The binder covers a largely nonpolar patch of helices, edged by lysines and a loop, on a Group 1 glycosyl transferase from Bacteroidota. It is a 70-residue minibinder that meets this surface mainly with its fourth helix. Every structure and binding outcome here is computed, and none is measured.

Target sequence: MLHCIETIGSGGVERRRLSIIKGLDSSIFDHKIICTKAINNLPKEFRELGVEIIEIGQFKYPLQPGKLKAALGIIKKYQPDIIHGAIFEGISMATIAGTIGKVPVRIAEETSFPKNRSKKATYLLKTLLKFADYVVAVSPNVYNYLNTQAGVPDGKLKLINNGISDVRRSSDYEIANLKSHLGISSTDIVIGSVGRVYDSIKRFSDILKAVKILDRKDIKVLIVGEGPDTSSLINLAKELGLEEQLIMVGFQPETALFYSLMDIFTIVSGAEGFGLVAVEAMLHSLPVIATRVGGLEFVVEDNSSGILIDPCSPQQLSAALSSLISNPSLANKFGLSGRERALKEFSAERYVEEVERLYIESLKSKKIAR

Starting binder sequence: MPLYKQLAIAAYEGNEEEARRIYEEIKKDPEAYRRLQEIHGIEDEDDFEFFLEIMRYAGPDLLPYFLEFD

Structure prediction before any mutation:
Amino acid sequence: MLHCIETIGSGGVERRRLSIIKGLDSSIFDHKIICTKAINNLPKEFRELGVEIIEIGQFKYPLQPGKLKAALGIIKKYQPDIIHGAIFEGISMATIAGTIGKVPVRIAEETSFPKNRSKKATYLLKTLLKFADYVVAVSPNVYNYLNTQAGVPDGKLKLINNGISDVRRSSDYEIANLKSHLGISSTDIVIGSVGRVYDSIKRFSDILKAVKILDRKDIKVLIVGEGPDTSSLINLAKELGLEEQLIMVGFQPETALFYSLMDIFTIVSGAEGFGLVAVEAMLHSLPVIATRVGGLEFVVEDNSSGILIDPCSPQQLSAALSSLISNPSLANKFGLSGRERALKEFSAERYVEEVERLYIESLKSKKIAR
Amino acid sequence: MPLYKQLAIAAYEGNEEEARRIYEEIKKDPEAYRRLQEIHGIEDEDDFEFFLEIMRYAGPDLLPYFLEFD
């Protein structure tokens, strides 16, 4: 197995590759990684598993023969049975270098699509994907993009939903202690959200406006994250008379305990990729109120695991919050349904199983004994 | 027709001698060289040689990419 990715740092792509490497039988699969750059602590975790990481440098141009030549050199030395490239740079290596190097199974994986990708970049992607044996889409939105815009036929295109690891349960002691520290009483209703505080996109201000409409003193708004709009959000809370109800905890490297404080999770972005923070909330058995944007429309099932609303609508958010607050049994049912959905559709274990199935079936179709 | 497009056609046709002649001509013109770097990603002789290899495998599919975008 040869994995081709961009930066190894703290992103979702490299964490999914780590899950694959940990989850696959090491007596059957061995792994090597080509990346553009390796930074921070995550490369150490791969090396501790005995995985060699080869940095080939950052791409300056969309098509870069020198980088593809370097990838080919590694392919010729390692002679992989499968090359699996993700993101544009990784896809170019897996497809072009993989074809020239005669790698038996060439897999391309698209994890998102830039909102403003040019016609030129789209054409190049379309061309590269012709040289893949299989193309993995990590969501239905990406699947539809690849099928309709990049011209990938259904027979080559594989939907393998994005996945994250299950969450650990926090103890009652930990929860009670953090609630006390944050000034959250046992009778408060905690409305939470998680993300970078970039309000033109994430729209945390719509949560404050919705809570103002509810006009309840027993509501706390818990926001996990930080960003350039943190001060303006605090000032808005003061203007709305909510300064005692807003709790901002900044960036948290471990978020599970904060999700455990929440009664209702909200994600009201004007634009969103996959929406993995919504999946995390679902794994915590939280009812989710989400805007119908990006991947959120797929992640949250309306009237089953949560409520979908239009973006930029504090009125609809207030109505959705009121319906869940007034009906705790419905909120609990949505939370339980959401956890079941997240474990079935968006778990890391399910992602690894589906990828393994693709690897094994691809090797069999190429008549490679394993 | 710009030299970087002529290079792509020569590479597509498998005319390596013509491709090399055009590449040498491009290196003499700073503006043509800049366009070659931006469009083909060719920064040196090794990049040029591997570009020819890429065009042997992917030329029919890549040629419109080089011809239809400025």

All mutations are in the binder, and each trial is built on the running best and compared with it.

What happens when Y65D is made in the fourth helix of the starting design? The variant is predicted to bind much worse and is dropped. The tyrosine lies against the target's K120, Y123 and L124, whereas the aspartate variant cannot be placed reliably. A short, charged side chain probably cannot replace the broad surface of a ring, even with a lysine nearby.

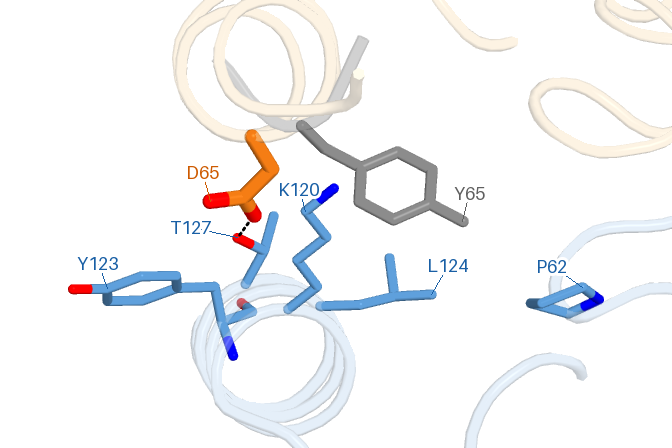
Y65D beside target K120, Y123 and L124, with the old side chain in gray, the new one in orange and target residues in blue. These views use one predicted model apiece and draw its polar contacts as dashes; some don't hold up in repeat predictions, and the text doesn't count them.

How do I39Y and H40L, neighbors in the third helix, affect the design? Together they are predicted to strengthen binding, and both enter the running best. Before and after, position 39 only grazes the target's K120, and position 40 brushes its L63 and P65. These contacts do not explain the gain, and neither mutation can be credited alone.

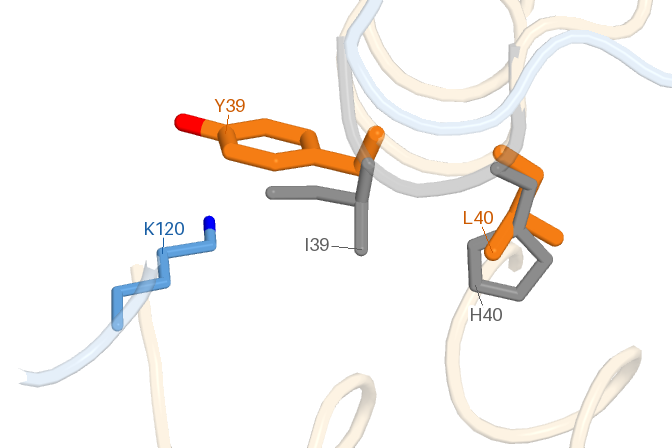
I39Y and H40L, shown with target K120.

What comes of pairing F50Y with Y65T in the fourth helix? The pair is predicted to weaken binding greatly and is not kept. The binder's F50 sits among the target's P65, L68, K69, L72 and I100, but the variant has no dependable modelled position. A hydroxyl may be costly in that mostly nonpolar setting, and threonine removes the ring from binder position 65. Either could be responsible.

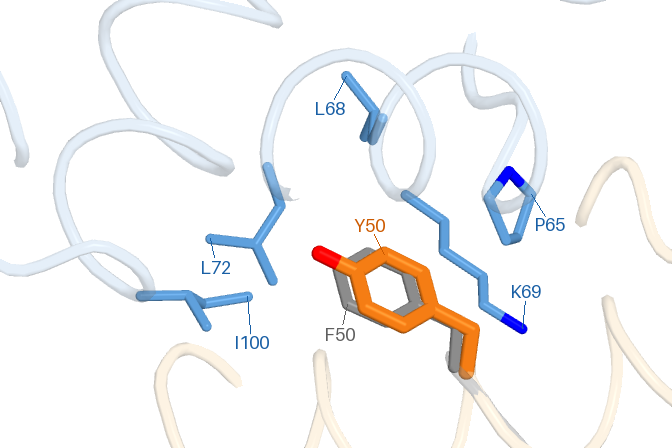
F50Y among target P65, L68, K69, L72 and I100.

How does the binder fare with Y23F in the second helix and A58L in the fourth? It is predicted to bind better, so both mutations carry forward. Position 23 has no lasting contact with the target in either form. At 58, alanine touches only the target's F131, while leucine also reaches I96 and I100, although the binder's F50 loses touch with I100. Fuller coverage of this greasy patch is the likely benefit, but the trial does not separate the two mutations.

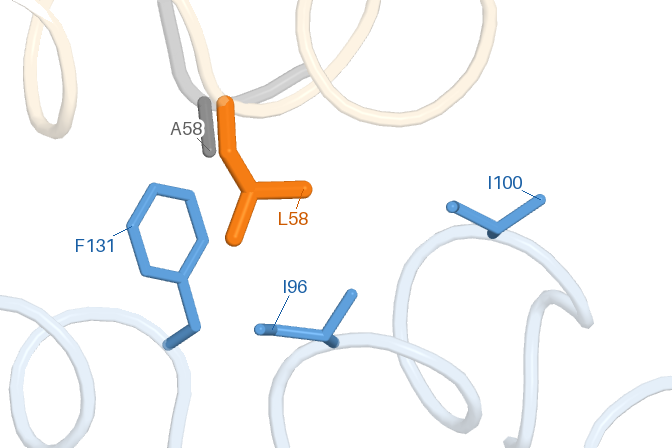
A58L beside target I96, I100 and F131.

What does F50I do on its own? Predicted binding weakens sharply, and the phenylalanine stays. Isoleucine still meets the target's P65 and K69 but loses L68 and L72. Both side chains are hydrophobic, so the result suggests that size and shape matter here: a compact residue branched near the backbone does not span the site as the ring does.

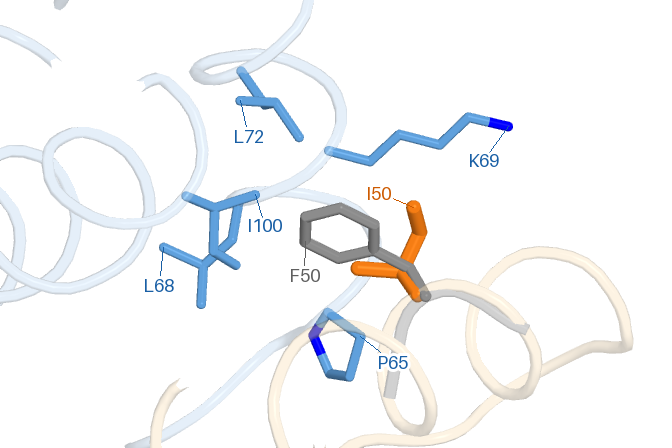
F50I with target P65, L68, K69, L72 and I100.

What is the effect of F50M and L58R, two turns apart on the fourth helix? This variant is predicted to bind far worse and is set aside. It yields no trustworthy arrangement with the target, so its contacts are unknown. Methionine trades a rigid ring for a flexible chain, and arginine brings charge to a position facing the target's I96, I100 and F131. Both are plausible liabilities.

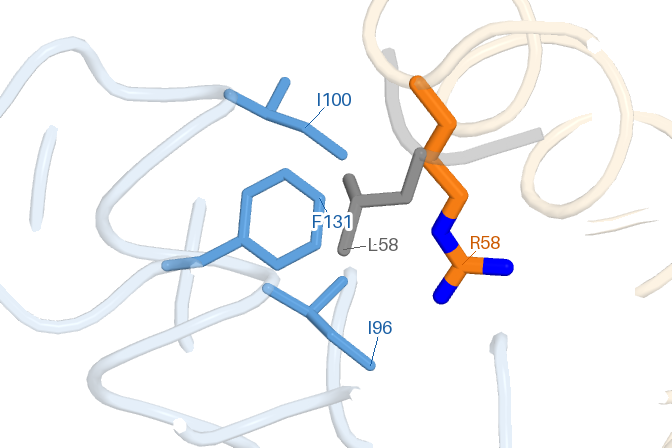
L58R, laid onto the earlier design's pose, beside target I96, I100 and F131.

Where does E68A, near the end of the fourth helix, leave the design? The mutation is predicted to strengthen binding and joins the running best. The glutamate makes no persistent contact, and the alanine only skims the target's Y123, which hardly accounts for the gain. Alanine may steady the helix, or removing a charge from the interface rim may help.

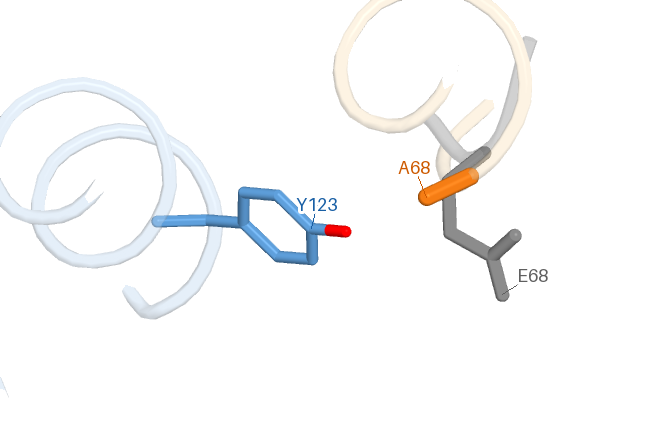
E68A next to target Y123.

How does L62V, in the same helix, turn out? The design is predicted to bind much worse, and leucine is retained. Valine keeps the contact with the target's T127 and adds F131. Elsewhere, the binder's E43 settles against target K60 and its D46 pairs with target K69, while its D61 loses a salt bridge to target K130. That lost bridge, or valine's poorer fit in a helix, may contribute, but the contacts do not clearly explain so large a drop.

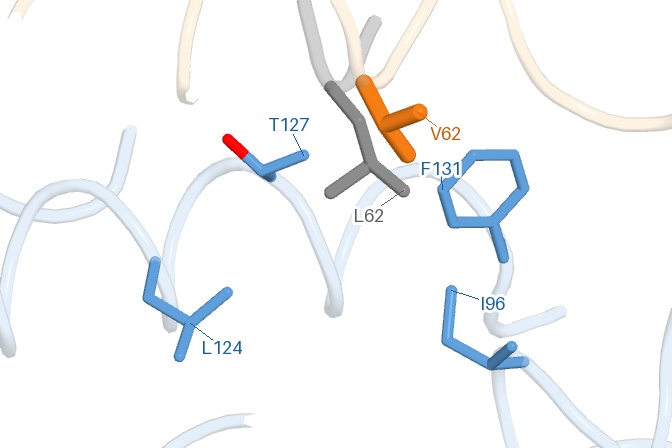
L62V with target I96, L124, T127 and F131.

What follows from E43L, in the loop before the fourth helix, together with F51L? These mutations are predicted to weaken binding severely, and neither is kept. In the running best, E43 forms a salt bridge with the target's K60 and leans on its Y61, while F51 rests on its P65. The variant's placement is too uncertain to read. Leucine can neither pair with a lysine's charge nor offer proline a flat ring, so either loss could matter.

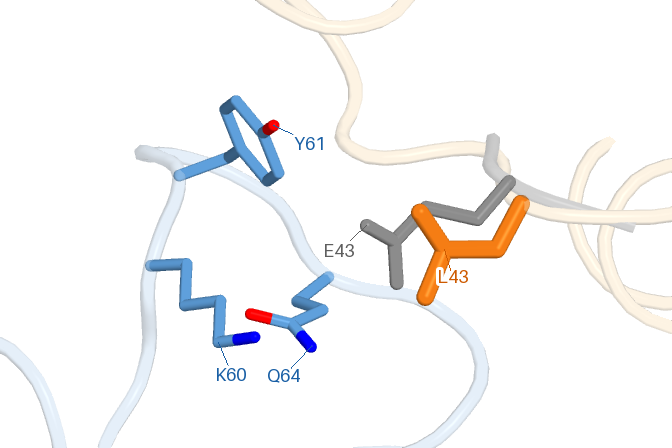
E43L near target K60, Y61 and Q64.

What if the adjacent phenylalanines change through F50K and F51Y? The result is predicted to bind far worse and is discarded. Both original rings touch the target's P65, and no convincing complex emerges for the variant. Lysine would put a positive charge beside the target's L68, L72 and like-charged K69, which seems the larger problem, though the tyrosine's share is unknown.

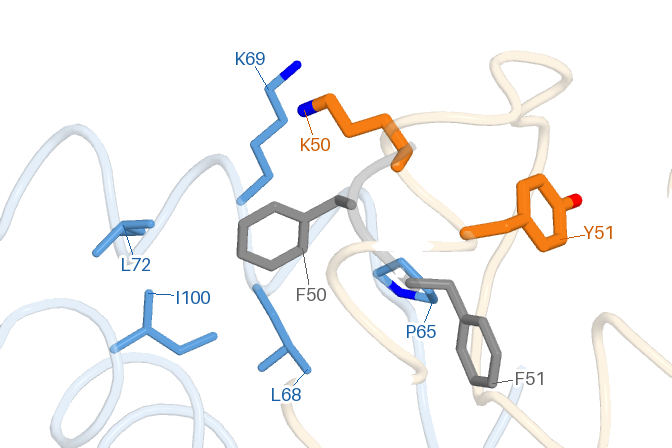
F50K and F51Y, laid onto the earlier design's pose, with target P65, L68, K69, L72 and I100.

How does the binder respond to Y65F with F69A, toward its C-terminus? It is predicted to bind worse, so the running best stands. Phenylalanine at 65 preserves the tyrosine's contacts with the target's K120, Y123 and L124. Alanine at 69, however, gives up the old ring's hold on K120 and Y123. That points toward F69A as the cause, without ruling out a role for the missing hydroxyl.

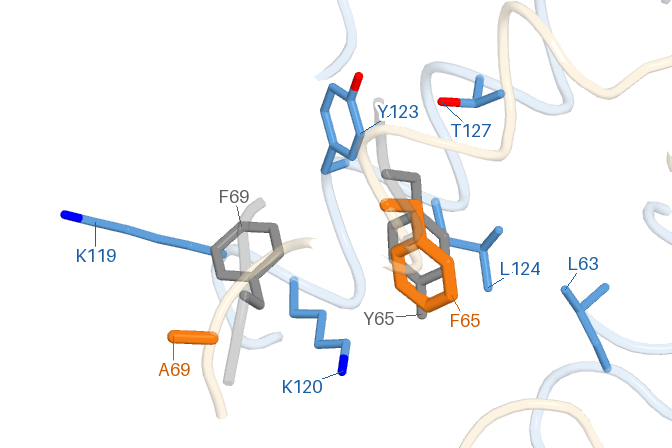
Y65F and F69A near target K119, K120, Y123 and L124.

What do Q37E in the third helix and F50L in the fourth bring? Their combination is predicted to weaken binding greatly and goes no further. Glutamate makes only glancing contact with the target's Y61, where glutamine fits snugly. Leucine keeps the target's P65, L68 and K69 but misses L72. The binder's Y39 also slips from target K120, on which it rests in the running best, and I54 replaces L58 against target I100. A new salt bridge from binder D46 to target K69 apparently does not compensate.

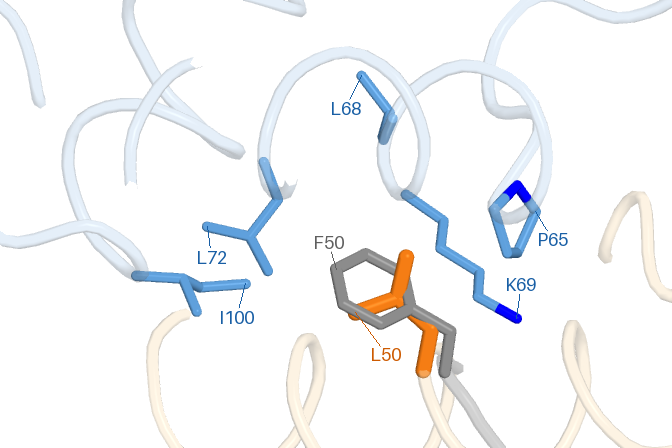
F50L among target P65, L68, K69, L72 and I100.

How do L40A and L58F compare with the running best? The variant is predicted to bind about equally well, and the running best is unchanged. Alanine at 40 brushes the target's L63 and P65 just as leucine does. Phenylalanine at 58 keeps the target's I96, I100 and F131 and adds T99, while the binder's G41 gains a backbone hydrogen bond with target L63. Position 58 seems to accept either bulky hydrophobic residue, unless the two mutations offset each other.

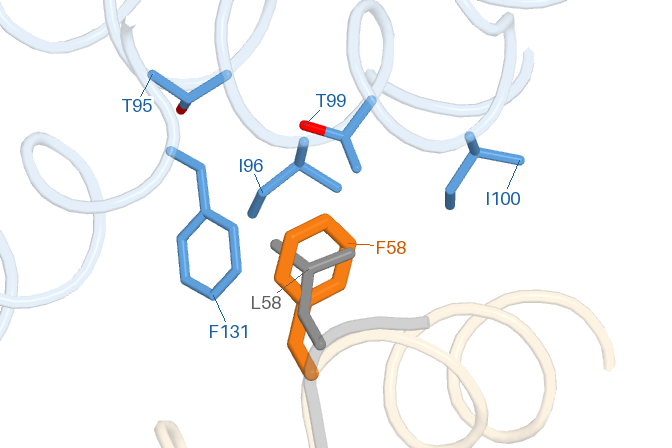
L58F beside target I96, T99, I100 and F131.

What results from Y39Q in the third helix and E43W in the following loop? Predicted binding is worse, and both are left behind. Glutamine replaces the tyrosine's packing against target K120 with a hydrogen bond, and its backbone bonds to target Y61. Tryptophan lies along the target's K60 and Q64 but forfeits the salt bridge to K60. The binder's Q37 also leaves target Y61, while its D47 and L62 gain target P65 and I96, respectively. The new contacts seem not to repay the lost charge pairing and packing.

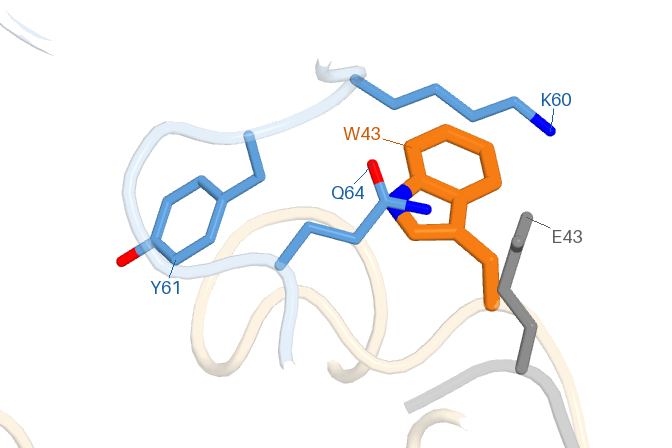
E43W with target K60, Y61 and Q64.

How do F50W and A68L, both in the fourth helix, play out? The design is predicted to bind much worse, and neither mutation is adopted. Tryptophan retains the target's P65, K69 and L72 but loses its L68, which the binder's I54 now touches. The new leucine presses more fully on target Y123, and binder D46 pairs with target K69. The larger ring may fit the site poorly, though the leucine could also be at fault.

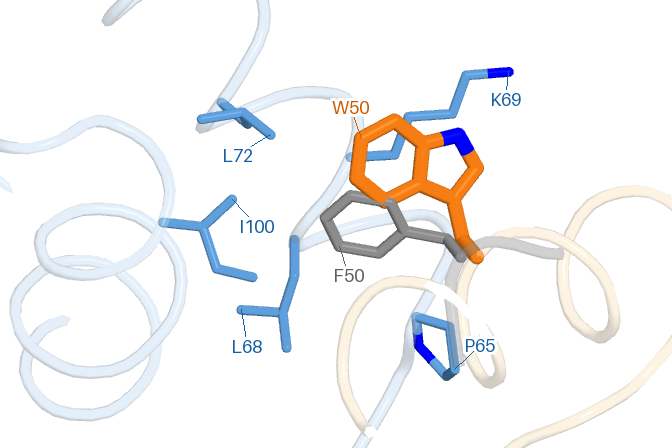
F50W among target P65, L68, K69, L72 and I100.

The best design overall carries Y23F, I39Y, H40L, A58L and E68A. It is predicted to bind far better than the starting design, with a confidently modelled interface.

Final binder sequence: MPLYKQLAIAAYEGNEEEARRIFEEIKKDPEAYRRLQEYLGIEDEDDFEFFLEIMRYLGPDLLPYFLAFD

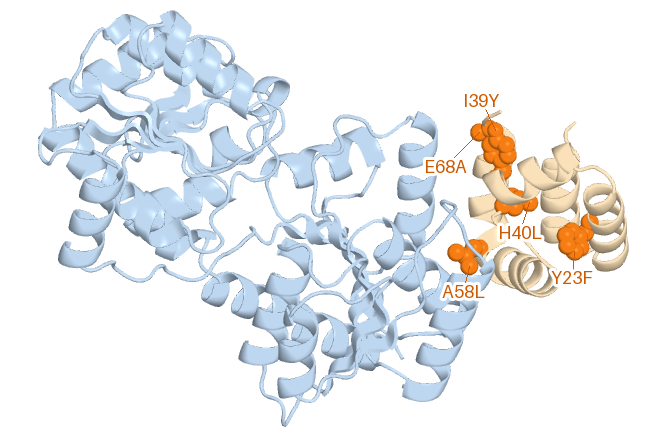
The final complex, with the target in pale blue, the binder in pale orange and side chains that differ from the start as orange spheres.

For this target, the predictions favor a helix with a well-fitted hydrophobic face. Binder position 50 suits phenylalanine, spanning the target's P65, L68, K69 and L72. Every variant replacing it is predicted to bind far worse, although only isoleucine is tested alone. Position 58 suits leucine or phenylalanine over the target's I96, I100 and F131, and position 62 prefers leucine to valine beside its T127. Aromatic rings at binder positions 65 and 69 cover the target's K120 and Y123, with alanine favored over glutamate at 68.

Around this core, the favored design keeps binder E43 and D61 paired with target K60 and K130, binder D47 hydrogen-bonded to the backbone of target G66, and binder F51 against target P65. The predictions argue against putting charge on the hydrophobic face, shrinking its aromatic side chains, or giving up those salt bridges for extra contacts.